Researcher: The target is the KTSC domain-containing protein from Paraburkholderia phytofirmans.

Target sequence: MQTIIVDHEVKLVDVKFENLTSGGYEDLKVLNTRGASQEFYDVYLYSPKQGIYVFNKELSDIPCLQADAKRKQVIGACFHESSCENWEERYTLSARGVLSLIERRGTYCDPTGQTYFYVDRFKNGKHIYSKVTPLSPSTGQ

Starting minibinder: MRLLVLRLRRADDEDDVRTLVFPMGAGRTREDIEAYVRELDEANGLRLSDEDFAYLVDQIERLAADPDALVNPTPDGKLPLVPPPA

This is the structural model for those sequences.
């Protein structure tokens, strides 16, 4: 048995289980807020050694956190800074809860309003790949 | 607010481990706790007997009143759901 203290109202529907780690255990996600375009979760990783759920701040700070169980990865699906600057981040997550950024992909605009798509890839904290492609003009092409 | 987290193993299937989470809001009555336990029983397929249901509601009510209280076994020393092994 464990007690978790949260700073907000939680309903039964706000509690979710998802396997976020390569360790094969389901982890606890508690919806924290309803943002206009972003959902955050208080994330608790199951610790089989301790037999409890342990809060993970780094994962809790990732907007629209999702698991990609087939790749043993997690995704932050809704990062943004403006209507034009939006991106996803993809991470590996070890069984011990260590995150490593491996990919960032999204859009931005230059001062003329031209939109670009980009992909950045990372290995061991180092930027190893970058590609920028202009997107079609405001006609959505 | 407090979330009570229970990891329970079914006595009739040692590999069947369930995690139950009870959000404890202000002003929860025993009737509110009973409704939550019924909802979780259905959602998780626990198939609680009336005795096991009443016991689980009693334990949740005790833990809601005193978060440091220990969960006691049933009066007969049996649990319908047991903590998973360490």

Modeller: Every structure and binding outcome here is predicted, and none is measured.

Researcher: The first trial is L4R+R7K+P23N, with the starting binder as the parent. What happens?

Modeller: The modelled interface deteriorates, so the parent stays. In the parent's first strand, L4 grazes target Q2 and T3, and R7 hydrogen-bonds to target Y46; P23, in the second strand, rests against target V10. The variant has no reliable placement. Shorter lysine might miss Y46, but the mutations cannot be judged separately.

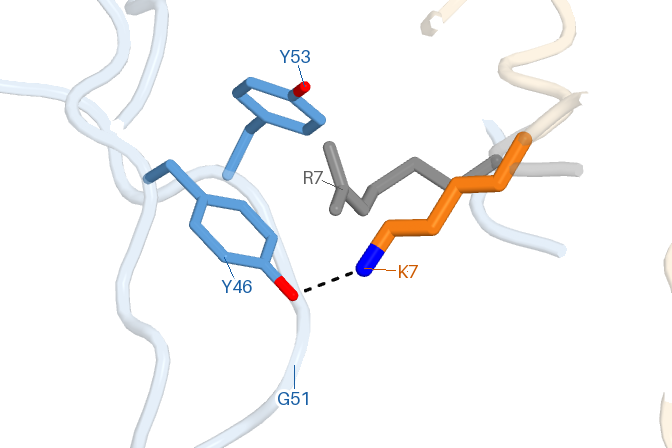
R7K near target Y46, G51 and Y53, with the old side chain gray, the new one orange and target residues blue. Each close-up shows one of several predicted models, with close polar atoms joined by dashes; the text counts only contacts that most of the models share.

Researcher: What about M1F+L3F+R7Q?

Modeller: This is predicted to be harmful, and the binder's position becomes uncertain. Binder M1 and L3 form backbone hydrogen bonds with target V6 and I4 respectively, pairing strand with strand, while both side chains touch V6 and V10. Rigid aromatic rings may crowd that surface, though replacing R7 could also matter.

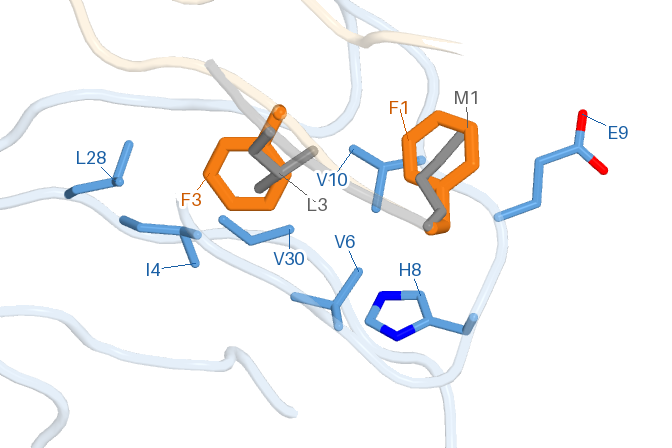
L3F and M1F beside target I4, V6, V10 and V30.

Researcher: And L3N alone?

Modeller: The modelled interface deteriorates, with no dependable docking. Binder L3 normally lies among target I4, V6, V10 and V30, all hydrophobic. Asparagine is similar in size but polar, so it probably pays for shedding water without finding hydrogen-bond partners.

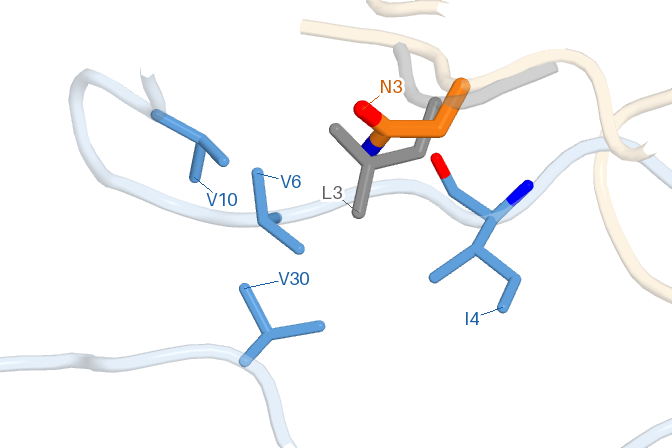
L3N laid onto the parent's pose, with target I4, V6, V10 and V30.

Researcher: What does A43R do in the binder's first helix?

Modeller: It is predicted to be helpful and becomes the parent. Alanine made no consistent target contact, whereas arginine just reaches target L12 and V13. Its length may extend the interface, although such light contact only partly explains the gain.

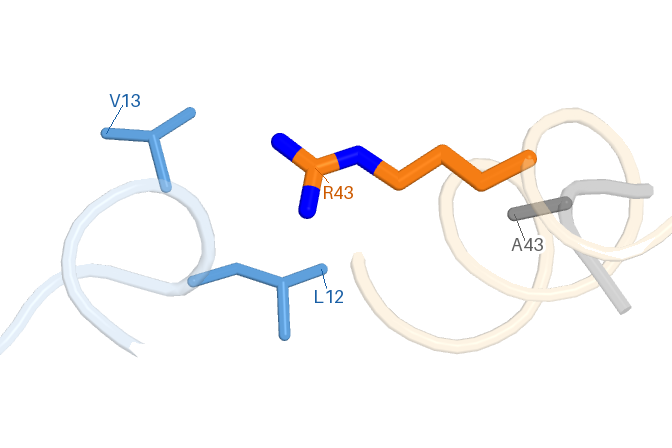
A43R beside target L12 and V13.

Researcher: How about P85A, in the binder's tail?

Modeller: That is predicted to be harmless, but brings no gain and is not kept. Neither proline nor alanine holds a lasting target contact here.

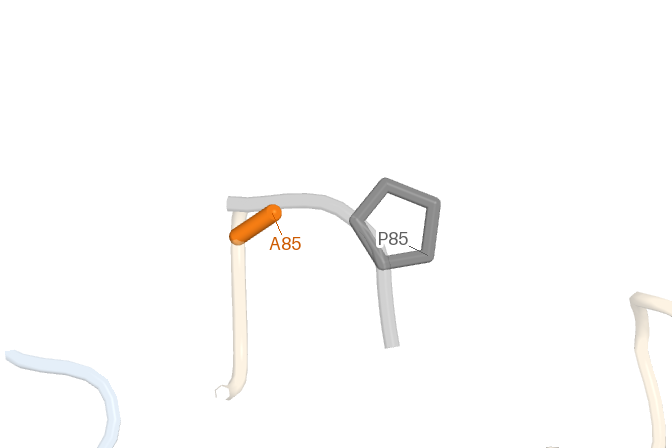
P85A, with the old binder laid onto the new pose and no target residue close enough to draw.

Researcher: What comes of M1R+T19P+D76N?

Modeller: The modelled interface deteriorates sharply, leaving no credible arrangement. Arginine puts a charge where binder M1 met target V6, E9 and V10. T19, in the second strand, touched target F17 and hydrogen-bonded to Y53; proline lacks its hydroxyl and can disrupt a strand. Either could be responsible, and loop residue D76, despite having no regular target contact, cannot be cleared.

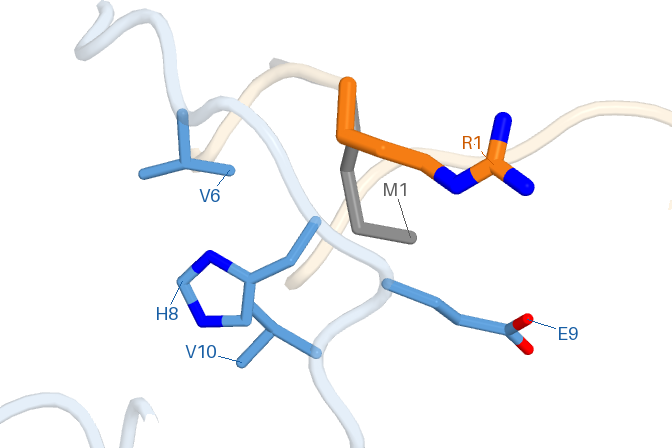
M1R near target V6, H8, E9 and V10.

Researcher: What about V21T, in the second strand?

Modeller: It is predicted to be very harmful, and the binder finds no settled position. Its V21 sits against target V15, F17 and L28. Threonine keeps nearly the same shape but swaps a methyl for a hydroxyl, which suggests this patch needs a nonpolar partner.

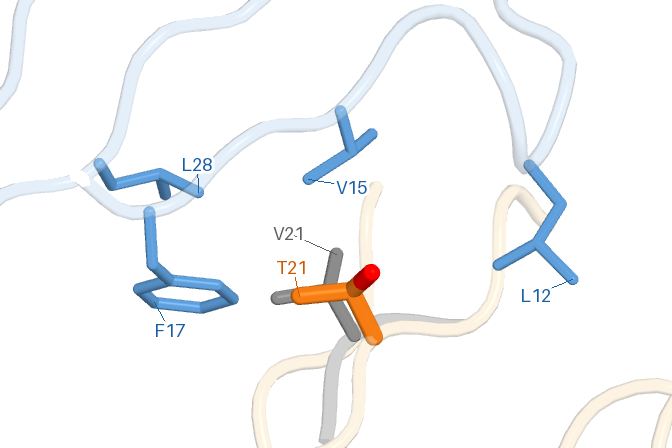
V21T with target L12, V15, F17 and L28.

Researcher: And E39T, in the first helix?

Modeller: The modelled interface is essentially unchanged, so the parent stays. Both side chains lean against target L12, suggesting that this contact does not need glutamate's charge.

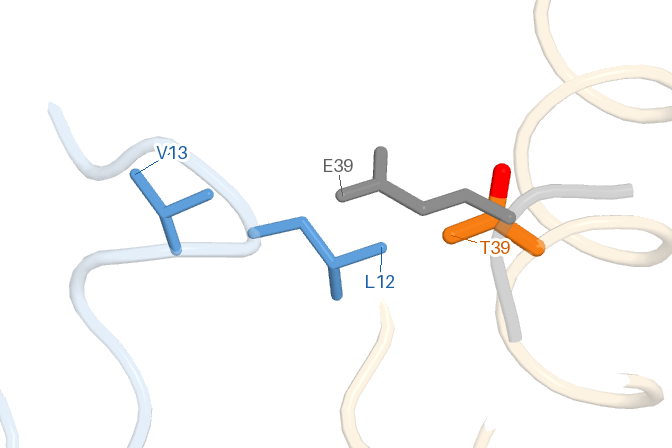
E39T next to target L12 and V13.

Researcher: How does L3M+L4N+R7L fare?

Modeller: The modelled interface deteriorates badly, and no trustworthy complex emerges. All these mutations lie in the binder's first strand. Methionine may fit L3's hydrophobic site less snugly, asparagine replaces a leucine touching target M1, and leucine cannot make R7's side-chain hydrogen bond to target Y46. Their individual shares are unknown.

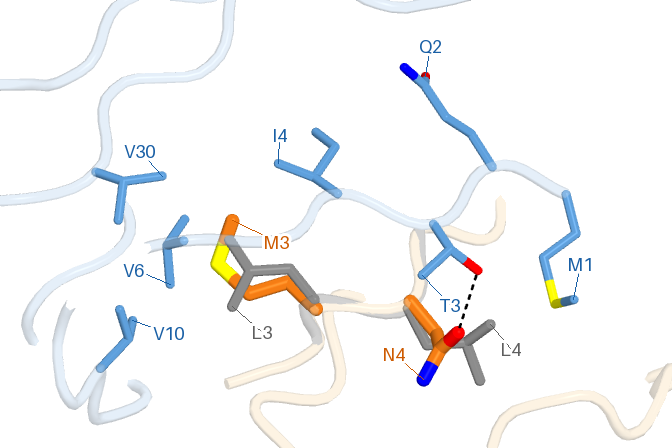
L3M and L4N beside target M1, T3, I4, V6 and V10.

Researcher: What about L4Q+R28I+L40I?

Modeller: Together they are predicted to be helpful, and all carry forward. Binder position 4 trades contact with target M1 for contact and a hydrogen bond with T3, whose polar side chain suits glutamine. Loop position 28 loses a faint touch on target E9, while I40 in the first helix keeps leucine's contact with target L12. The new bond is a plausible contributor, but no trial isolates it.

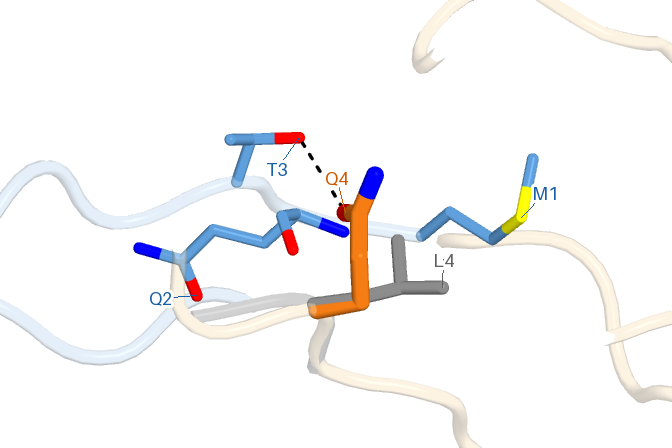
L4Q beside target M1, Q2 and T3.

Researcher: And V5F, in the first strand?

Modeller: It is predicted to be severely harmful, with no convincing placement. Binder V5 pairs its backbone with target Q2 and nestles against I4 and Y53. Phenylalanine is hydrophobic too, but probably too bulky to let the strands meet.

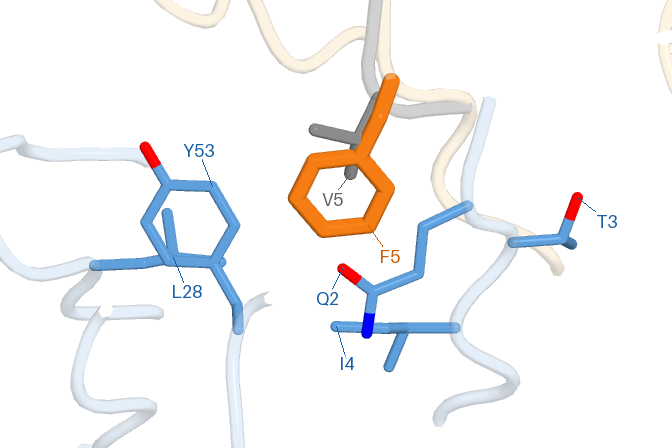
V5F among target Q2, I4, L28 and Y53.

Researcher: What happens with Q4R+E14P+R43E?

Modeller: The modelled interface deteriorates greatly and the docking becomes unreliable. In this parent, Q4 hydrogen-bonds to target T3, and R43 to the backbone of target L12 and V15. Glutamate cannot donate hydrogen bonds to backbone carbonyls as arginine can, which may explain the loss. Replacing Q4 may also contribute, as may stiffening the loop at E14, which had no stable target contact.

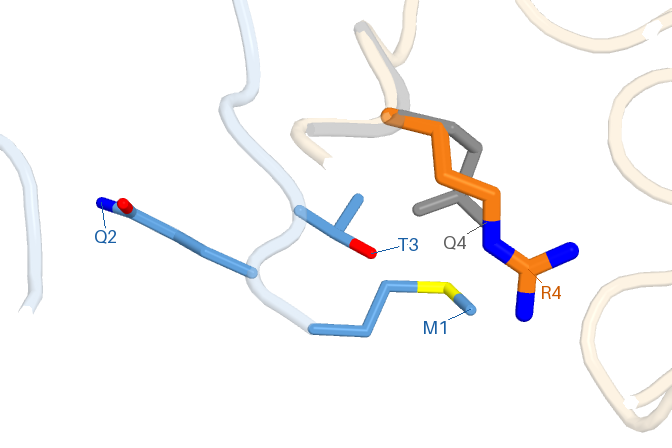
Q4R near target M1, Q2 and T3.

Researcher: How about L3Y+P67H+P84A?

Modeller: A large loss is predicted, and the binder's location is unresolved. Tyrosine brings bulk and a hydroxyl to L3's site among target I4, V6, V10 and V30. Of the binder's loop prolines, P67 only brushed target T3 and P84 had no persistent contact. I suspect position 3, since every variant that replaces its leucine has fared worse.

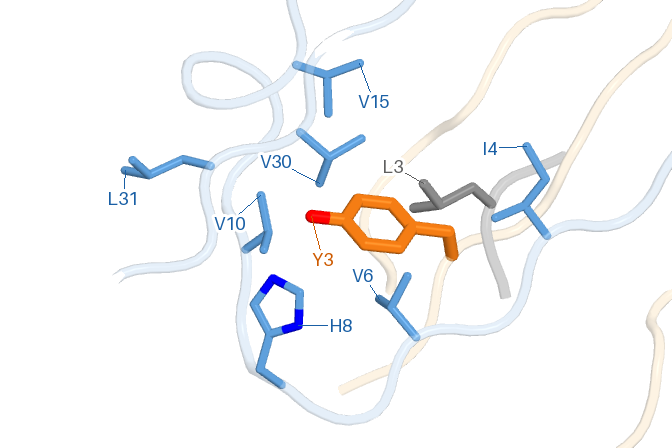
L3Y among target I4, V6, V10, V15 and V30.

Researcher: And R2W+P23L+E39V?

Modeller: This combination is predicted to be very harmful, with no well-defined complex. Binder R2 lay along target T3 and I5, P23 against V10, K11 and L12, and E39 against L12. Tryptophan or leucine may be too large for these strand positions. E39V seems less suspect because similarly shaped threonine was tolerated there.

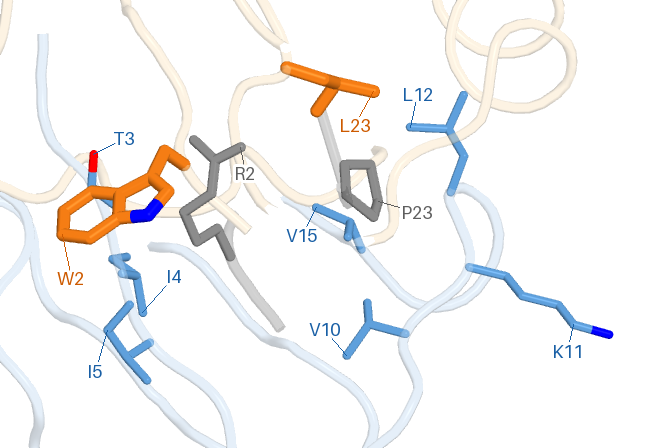
P23L and R2W laid onto the parent's pose, with target T3, I5, V10, K11 and L12.

Researcher: What does M24L+Y36E+P85A give?

Modeller: The modelled interface improves, making this the parent. Binder A85 now touches target Q50. Position 24, in the second strand, still has no steady target contact, and position 36, in the first helix, still skims target L12. Elsewhere, binder R43 settles against L12, and Q4 gains a hydrogen bond to target Q2's backbone while losing its packing against T3. P85A alone changed little in an earlier parent, so the credit stays with the combination.

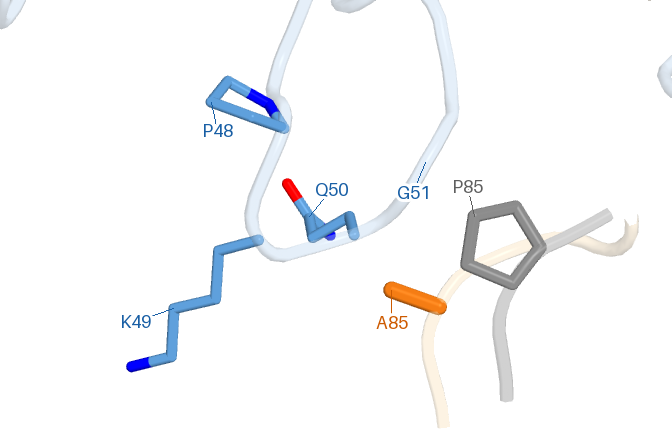
P85A beside target P48, K49, Q50 and G51.

Researcher: What about M1I+P23K+I40M?

Modeller: The modelled interface deteriorates steeply, with no secure placement. Branched isoleucine may not follow binder M1's path across target V6, E9 and V10. Lysine brings length and charge where P23 met target V10 and L12, and methionine reshapes I40's contact with L12. Any of these could matter.

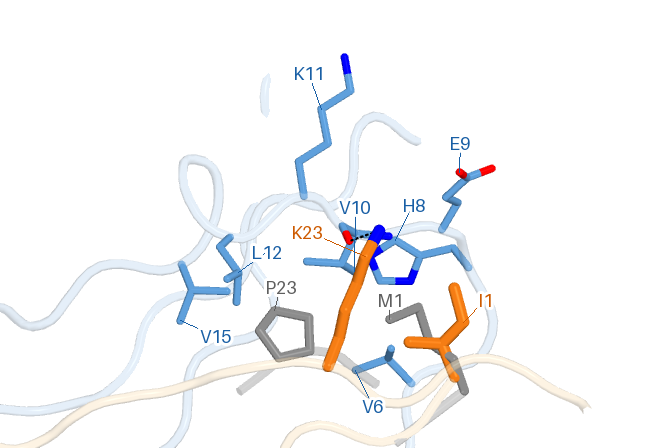
M1I and P23K near target V6, E9, V10 and L12.

Researcher: And P80R, in the binder's third strand?

Modeller: It is predicted to be helpful and is carried forward. Neither residue makes sustained contact with the target, so the contacts do not explain why. Restoring a backbone NH might help the binder's own strand, but that is conjecture.

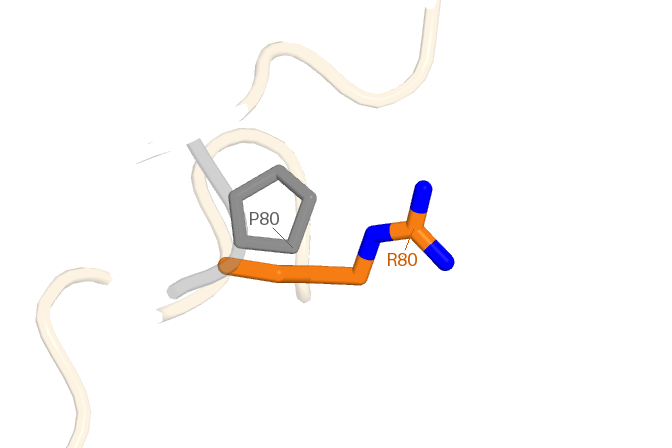
P80R, with no target residue close enough to draw.

Researcher: What does E36D do?

Modeller: It is predicted to be harmless, without any advantage, and is not kept. Binder E36 lies against target L12 in this parent, and shorter aspartate does too. Binder R43 loses its packing against L12, apparently at little cost.

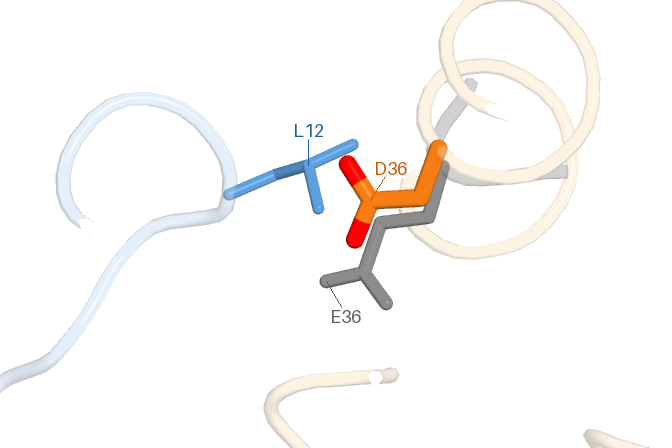
E36D beside target L12.

Researcher: Which design is best overall?

Modeller: The one carrying L4Q+M24L+R28I+Y36E+L40I+A43R+P80R+P85A. Its modelled interface is far better than the starting one and is predicted with confidence.

Final sequence: MRLQVLRLRRADDEDDVRTLVFPLGAGITREDIEAEVREIDERNGLRLSDEDFAYLVDQIERLAADPDALVNPTPDGKLRLVPPAA

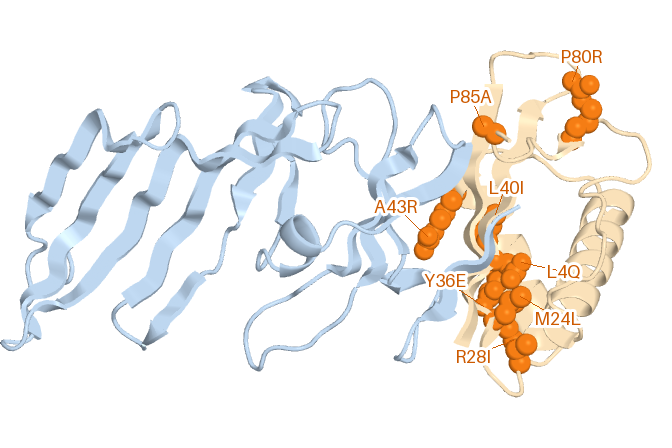
The final complex, with the target pale blue, the binder pale orange and side chains that differ from the start as orange spheres.

Researcher: So what does this target want from a binder?

Modeller: The predictions favor a strand whose positions 1, 3 and 5 pair with the backbone of target V6, I4 and Q2. They favor modestly sized hydrophobic side chains: binder L3 against target I4, V6, V10 and V30, V5 against I4 and Y53, and V21 against V15 and F17. Single mutations argue against polarity at 3 or 21 and aromatic bulk at 5. Keeping binder M1, R2 and P23 also looks prudent, although they changed only in combinations.

Around that core, the best model uses hydrogen-bonding side chains: binder Q4 to target T3, R7 to Y46, T19 to Y53, and R43 to the backbone of L12 and V15. Of these, only R43 has support from a single mutation. The binder's first helix covers target L12 with positions 36, 39, 40 and 43, tolerating shorter side chains at 36 and 39. In the tail, P84 meets target I52 and A85 forms a backbone hydrogen bond with Q50. Above all, the predictions favor preserving the close nonpolar fit of the strands and avoiding extra bulk or polarity within it.